# Side-chain changes in a minibinder for aspartate 1-decarboxylase

The starting design is a helical minibinder of 83 residues that rests its second and third helices against strands and loops of the target, aspartate 1-decarboxylase.

Target sequence: MRNLLRSKIHRAYITSTDADYIGSIIIDRELMDRADLWDYEKVLICDVTNGNRWETYVLPGDRGSGRVSVQGAGARLCDVGDCVIILSFDVSDRPVDPKMILVDRNNRFVEYLEGVPVEEPVH

Starting binder sequence: SSEELRAKLRAKLEEVKAGASPDSELVAGLFKLYDYAEPVNYYFLWFLSNVVKEHLNLNPDDKDKAAYQKILADIEALMKEAQ

The predicted pose of the binder on its target:
Amino acid sequence: MRNLLRSKIHRAYITSTDADYIGSIIIDRELMDRADLWDYEKVLICDVTNGNRWETYVLPGDRGSGRVSVQGAGARLCDVGDCVIILSFDVSDRPVDPKMILVDRNNRFVEYLEGVPVEEPVH
Amino acid sequence: SSEELRAKLRAKLEEVKAGASPDSELVAGLFKLYDYAEPVNYYFLWFLSNVVKEHLNLNPDDKDKAAYQKILADIEALMKEAQ
Repeated sequence: MRNLLRSKIHRAYITSTDADYIGSIIIDRELMDRADLWDYEKVLICDVTNGNRWETYVLPGDRGSGRVSVQGAGARLCDVGDCVIILSFDVSDRPVDPKMILVDRNNRFVEYLEGVPVEEPVH
Repeated sequence: SSEELRAKLRAKLEEVKAGASPDSELVAGLFKLYDYAEPVNYYFLWFLSNVVKEHLNLNPDDKDKAAYQKILADIEALMKEAQ
């Protein structure tokens, strides 16, 4: 079993932070659906602006809002306007095609990023 | 035009910077989002207005509330101009 990239949101922008609330990351439902992220799914957040990285779980925000809101302890690691990459991993015994999405500067879906073609393993 | 809207938005962001506390995280964030924007159009202005609205909802007793309400109103006026 290997821990493989399953979902990626590439270079979204943080729209709010709330250090005093219960920890999560709220992500526009449209982006979650495009990247195949599920409610409560564990994600790794990589802050491109400052280099910080942390793990949290995902909850949905209003579809089409562009919302990317960091709550709880993670809010101490980032600021509004920071550029982030959001990653989710799966445990699998076979290669998978990850759902990787590019967003624009308003956090709207642009396109899928191409993955490496997945072939059947040779034994 | 997008250049005219960008210049007008920049001027309003400088006003809120002057009117808010120097350590305002919201103002710093608004400038970051502004620097990344291309183009500055109705949709970007709407997106930015929602960032300010969410901050006001999360922080109803913010010491800079009046400054943030003003920048929200200024953005909404620019949204009307952009239509």

On binder helix 2, E25 lies near target D79, K32 forms a salt bridge with target D82, and L33 and Y36 share target Y13. On helix 3, Y43, F44 and F47 gather around target N106, while W46, V51 and E54 meet target S65, T15 and R67, respectively.

All structures are computed, and each verdict on binding comes from a prediction about the interface, not a measurement. Each design is compared with the template, the best design so far.

## E54L

Q: What happens when leucine replaces the glutamate at binder position 54, in helix 3?

A: The change is predicted to be damaging. E54 hydrogen-bonds to target S16 and forms a salt bridge with target R67. Leucine can do neither, which may explain why the design has no reliable placement on the target.

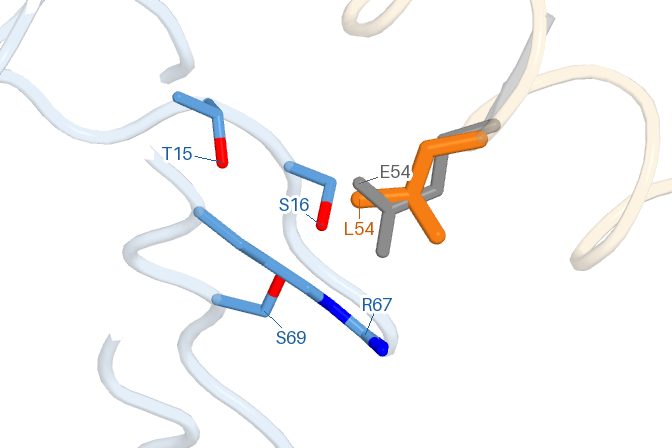
E54L beside target S16 and R67, with the old side chain gray, the new one orange and target residues blue. These views use one predicted model apiece and draw its polar contacts as dashes; the text goes by what most predictions agree on, which may be fewer bonds.

## V51L+L58Y

Q: How does helix 3 fare with two larger side chains?

A: The prediction is damaging. Binder V51 rests on target T15, while L58 only grazes target S16, T17 and D18. Extra bulk could crowd this stretch, but the modelled complex is too uncertain to show it, and neither change is tested alone.

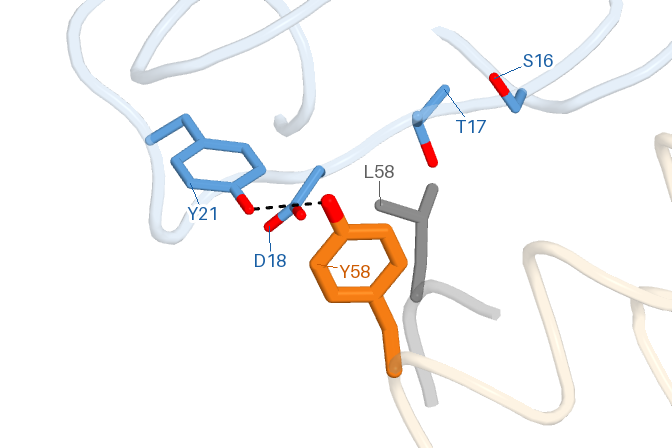
L58Y near target S16, T17, D18 and Y21.

## Y36F+F47V

Q: What if binder Y36, in helix 2, loses its hydroxyl and F47, in helix 3, becomes valine?

A: Together they are predicted to be damaging, with no dependable binding geometry. Y36 lies against target Y13 and R105, and F47 covers target T15, G66 and N106. Valine probably cannot span that patch, though the missing hydroxyl may also matter.

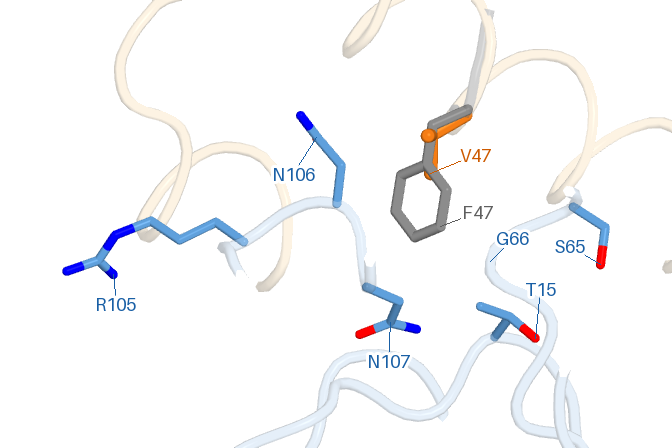
F47V laid onto the template's pose, near target T15, G66 and N106.

## E38G

Q: What does glycine do at binder position 38, in the loop between helices 2 and 3?

A: It is predicted to be tolerated, leaving the design about level with the template. E38 only brushes target R105. With glycine there, binder G38 and P39 make backbone hydrogen bonds to that arginine, and F44 leans on it too. These added contacts bring no clear gain, and the change is not carried forward.

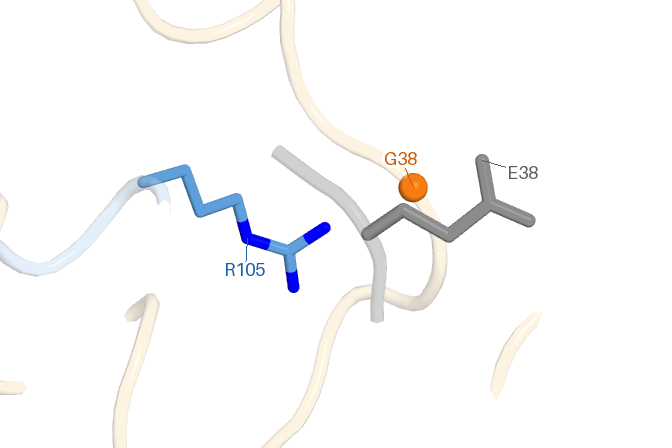
E38G next to target R105.

## Y43F

Q: What follows from swapping tyrosine for phenylalanine at binder position 43, in helix 3?

A: This swap is predicted to be damaging. Y43 sits against target N106 and R108, whereas the new design cannot be placed with confidence. Only the hydroxyl is removed, which suggests that these polar neighbours prefer a side chain with a polar tip.

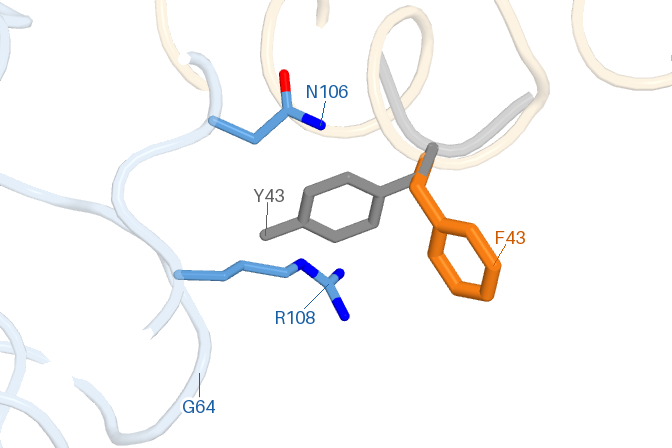
Y43F with target G64, N106 and R108.

## F44H+F47T

Q: Suppose two phenylalanines of binder helix 3 become histidine and threonine. What is the result?

A: The pair comes out as damaging in the prediction. Both original rings touch target N106, and F47 also reaches target T15 and G66. Short, polar threonine may leave that surface uncovered, but this design yields no trustworthy structure and cannot separate the two changes.

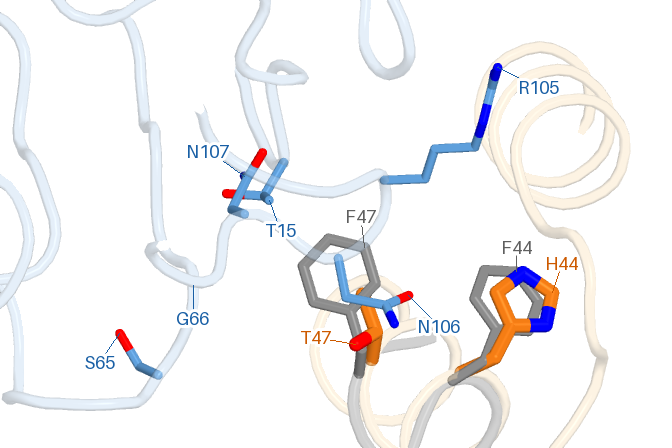
F44H+F47T overlaid on the template's pose, by target T15, G66, R105 and N106.

## Y36L+F47N

Q: How do leucine at binder position 36 and asparagine at 47 compare with the aromatic originals?

A: They are predicted to be damaging. Helix 2 loses the ring that meets target Y13 and R105, and helix 3 loses the one over target T15 and G66. Reduced packing is a plausible cause, though the new contacts are uncertain.

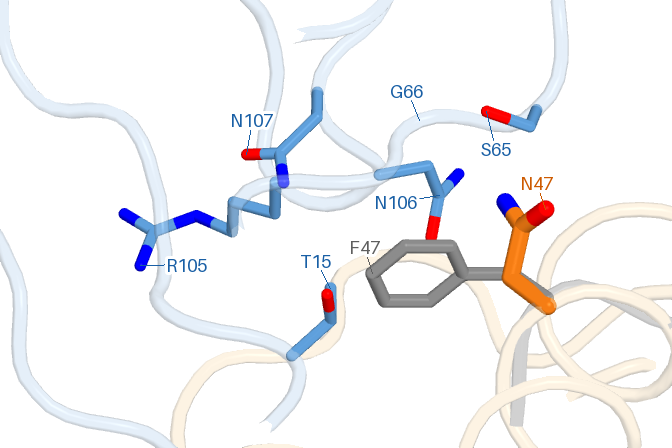
F47N set onto the template's pose, with target T15, G66 and N106.

## L33I

Q: What is the effect of exchanging binder L33, in helix 2, for its isomer isoleucine?

A: The computed effect is damaging. L33 fits against target Y13 and G81, and no convincing fit emerges for the new design. Isoleucine is similarly hydrophobic but branches nearer the backbone, so shape or helix preference probably matters here.

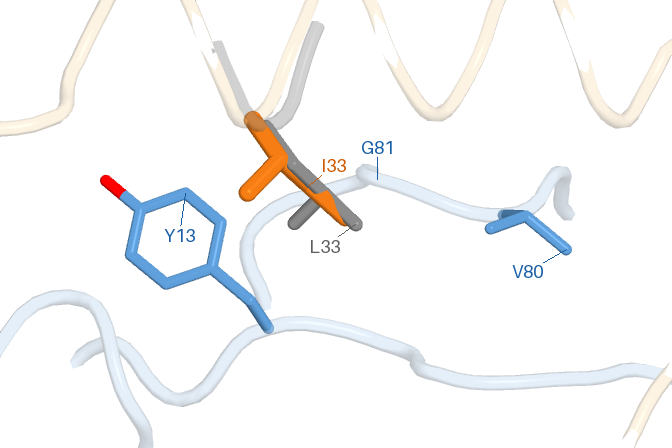
L33I beside target Y13, V80 and G81.

## F44M+F47L

Q: What if binder positions 44 and 47 carry methionine and leucine?

A: This combination is predicted to be damaging, and the binder's position becomes uncertain. Both side chains remain hydrophobic, but neither offers the flat face that the phenylalanines present to target N106. Hydrophobicity alone seems insufficient for at least one of these positions.

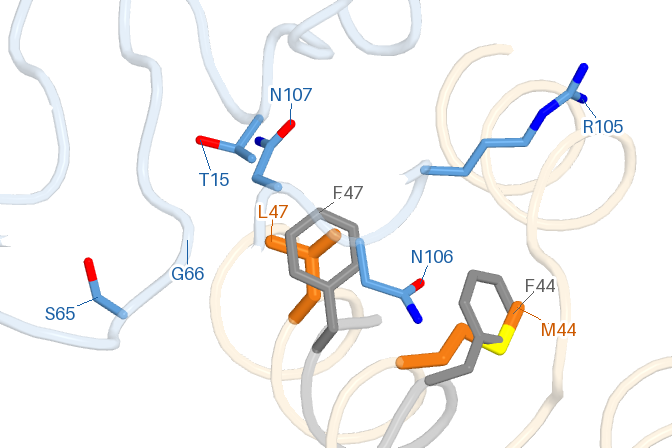
F44M+F47L near target T15, G66, R105 and N106.

## F47S

Q: How does the binder respond to serine at position 47, with nothing else altered?

A: Serine is predicted to be damaging. The ring spanning target T15, G66 and N106 is gone, and no reliable complex is found. This single change supports the inference that F47 is a packing anchor that a small polar residue cannot replace.

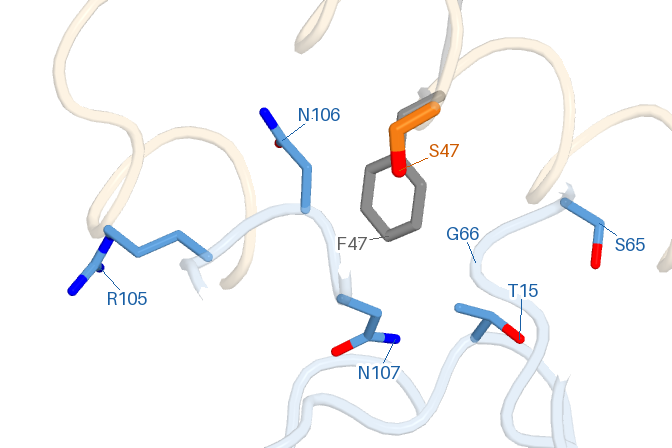
F47S among target T15, S65, G66 and N106.

## L58K

Q: What does lysine do at binder position 58, at the end of helix 3?

A: Its predicted effect is damaging. L58 makes only glancing contact with target S16, T17 and D18. Lysine might be expected to pair with the aspartate, but the design has no settled placement. The contacts do not explain this result.

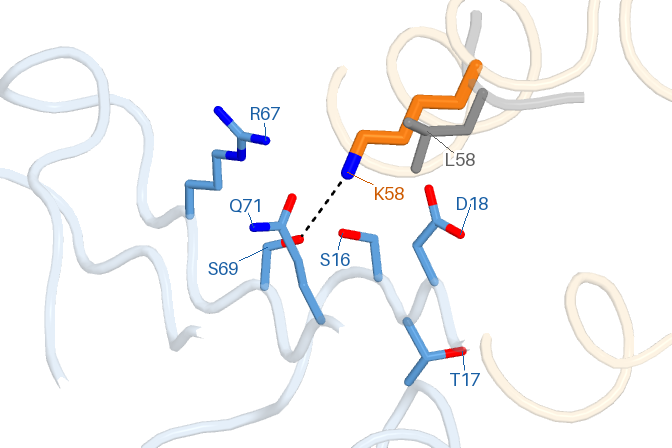
L58K with target S16, T17, D18 and R67.

## Y36L+E54D

Q: What comes of combining leucine at binder position 36 with aspartate at 54?

A: The two changes are predicted to be damaging. Aspartate keeps the charge of E54 but is one carbon shorter, so it may reach target S16 and R67 less well. Leucine removes the ring beside target Y13. Either could be responsible, and no dependable structure distinguishes them.

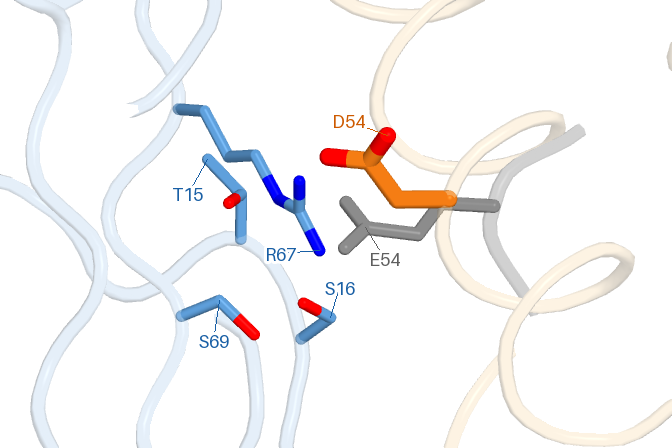
E54D near target T15, S16, R67 and S69.

## L33I+Y36F

Q: How does binder helix 2 fare with isoleucine at 33 and phenylalanine at 36?

A: Damaging is the predicted verdict, with the binding geometry unresolved. Both original residues press against target Y13. L33I already ranks below the template by itself, so this design says little about the hydroxyl of Y36.

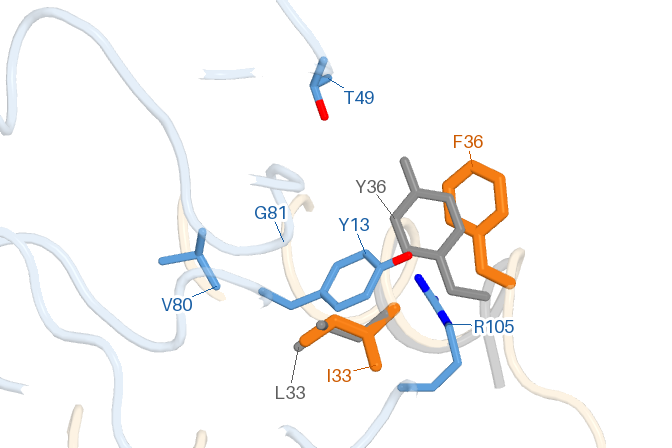
L33I+Y36F around target Y13, G81 and R105.

## F44Q+F47Y

Q: What happens with glutamine at binder position 44 and tyrosine at 47?

A: The outcome is predicted to be damaging. Of the two rings on target N106, one becomes a flexible amide and the other gains a hydroxyl. That hydroxyl may be hard to accommodate near target T15 and G66, but the new arrangement is uncertain and glutamine could equally be the cause.

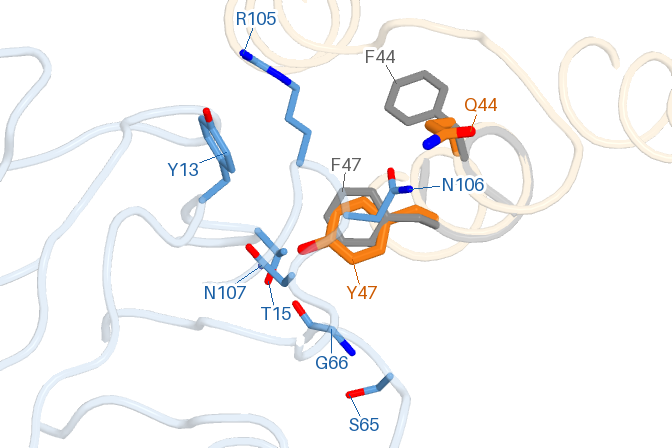
F44Q+F47Y placed on the template's pose, near target T15, G66, R105 and N106.

## F44H

Q: How does the binder respond to histidine at position 44, with nothing else altered?

A: Histidine is predicted to be strongly advantageous. F44 simply rests against target N106, whereas H44 hydrogen-bonds to it. A flat ring with polar nitrogens probably suits the asparagine better than a plain hydrocarbon ring. The result also points to F47T as the liability in F44H+F47T. This design becomes the template.

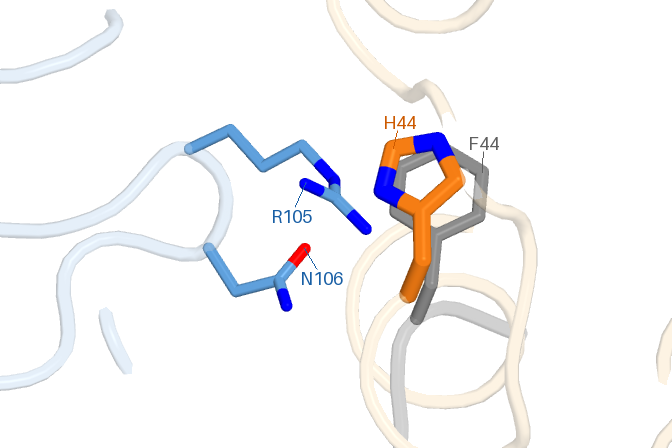
F44H beside target R105 and N106.

## E25K

Q: With H44 in place, what does reversing the charge at binder position 25, in helix 2, do?

A: The reversal is predicted to be highly advantageous. E25 holds a negative charge close to the negative target D79, while K25 forms a salt bridge with it. Removing a repulsion and adding an attraction at once likely accounts for the large gain. K25 joins H44 in the template.

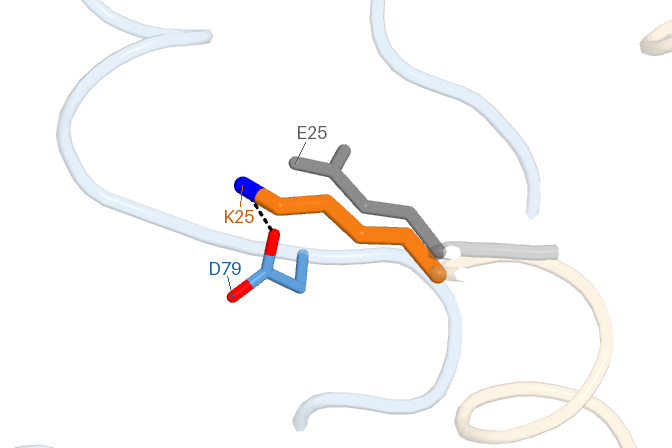
E25K next to target D79.

## Y43E+N59H

Q: What if binder Y43 becomes glutamate and N59, in the loop after helix 3, becomes histidine?

A: The pair is predicted to be advantageous. E43 trades the tyrosine's packing against target N106 and R108 for a salt bridge with that arginine, consistent with a preference for a polar tip. N59 has no steady partner, whereas H59 hydrogen-bonds to the backbone of target T17. Either or both may supply the gain, and both are kept.

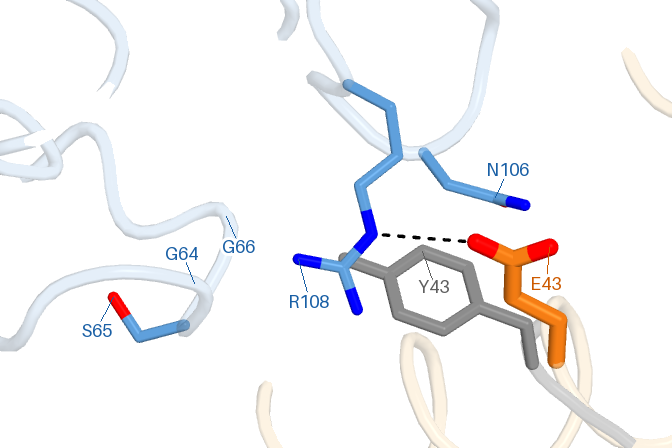
Y43E with target G64, N106 and R108.

## E25K+Y43E+F44H+N59H

The best design in the series carries these four changes. Its modelled interface is confident, and its predicted binding ranks far above that of the start.

Final binder sequence: SSEELRAKLRAKLEEVKAGASPDSKLVAGLFKLYDYAEPVNYEHLWFLSNVVKEHLNLHPDDKDKAAYQKILADIEALMKEAQ

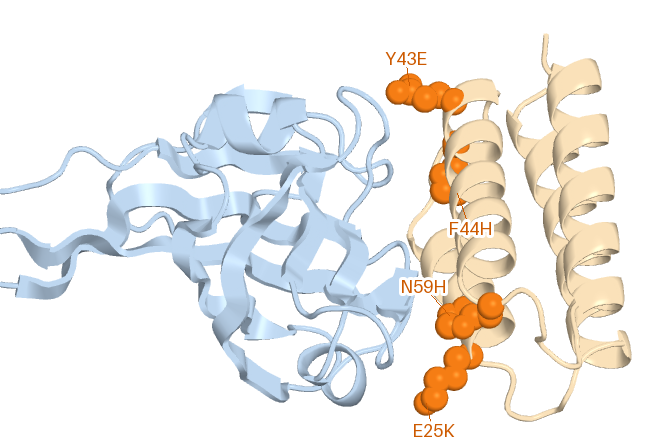
The whole final complex, with the target pale blue, the binder pale orange and the side chains that differ from the start as orange spheres.

## What this target wants from a binder

The predictions favor closely fitted packing at the centre: phenylalanine at binder position 47 over target T15, G66 and N106, and leucine at 33 against target Y13 and G81. Binder Y36, W46 and V51 extend that packing, though none is tested alone.

Around this centre, they favor complementary polar groups. Binder K25 and K32 face the acidic target D79 and D82, while binder E43 and E54 face the basic target R108 and R67. Histidine at binder position 44 hydrogen-bonds to target N106, and another at 59 may help by reaching the backbone of target T17.

The predictions disfavor an acid facing target D79, a small side chain at binder position 47, and loss of the polar group at 43 or 54. They also argue for keeping leucine at 33 and 58: neither a conservative change nor a lightly touching position can be assumed to be harmless.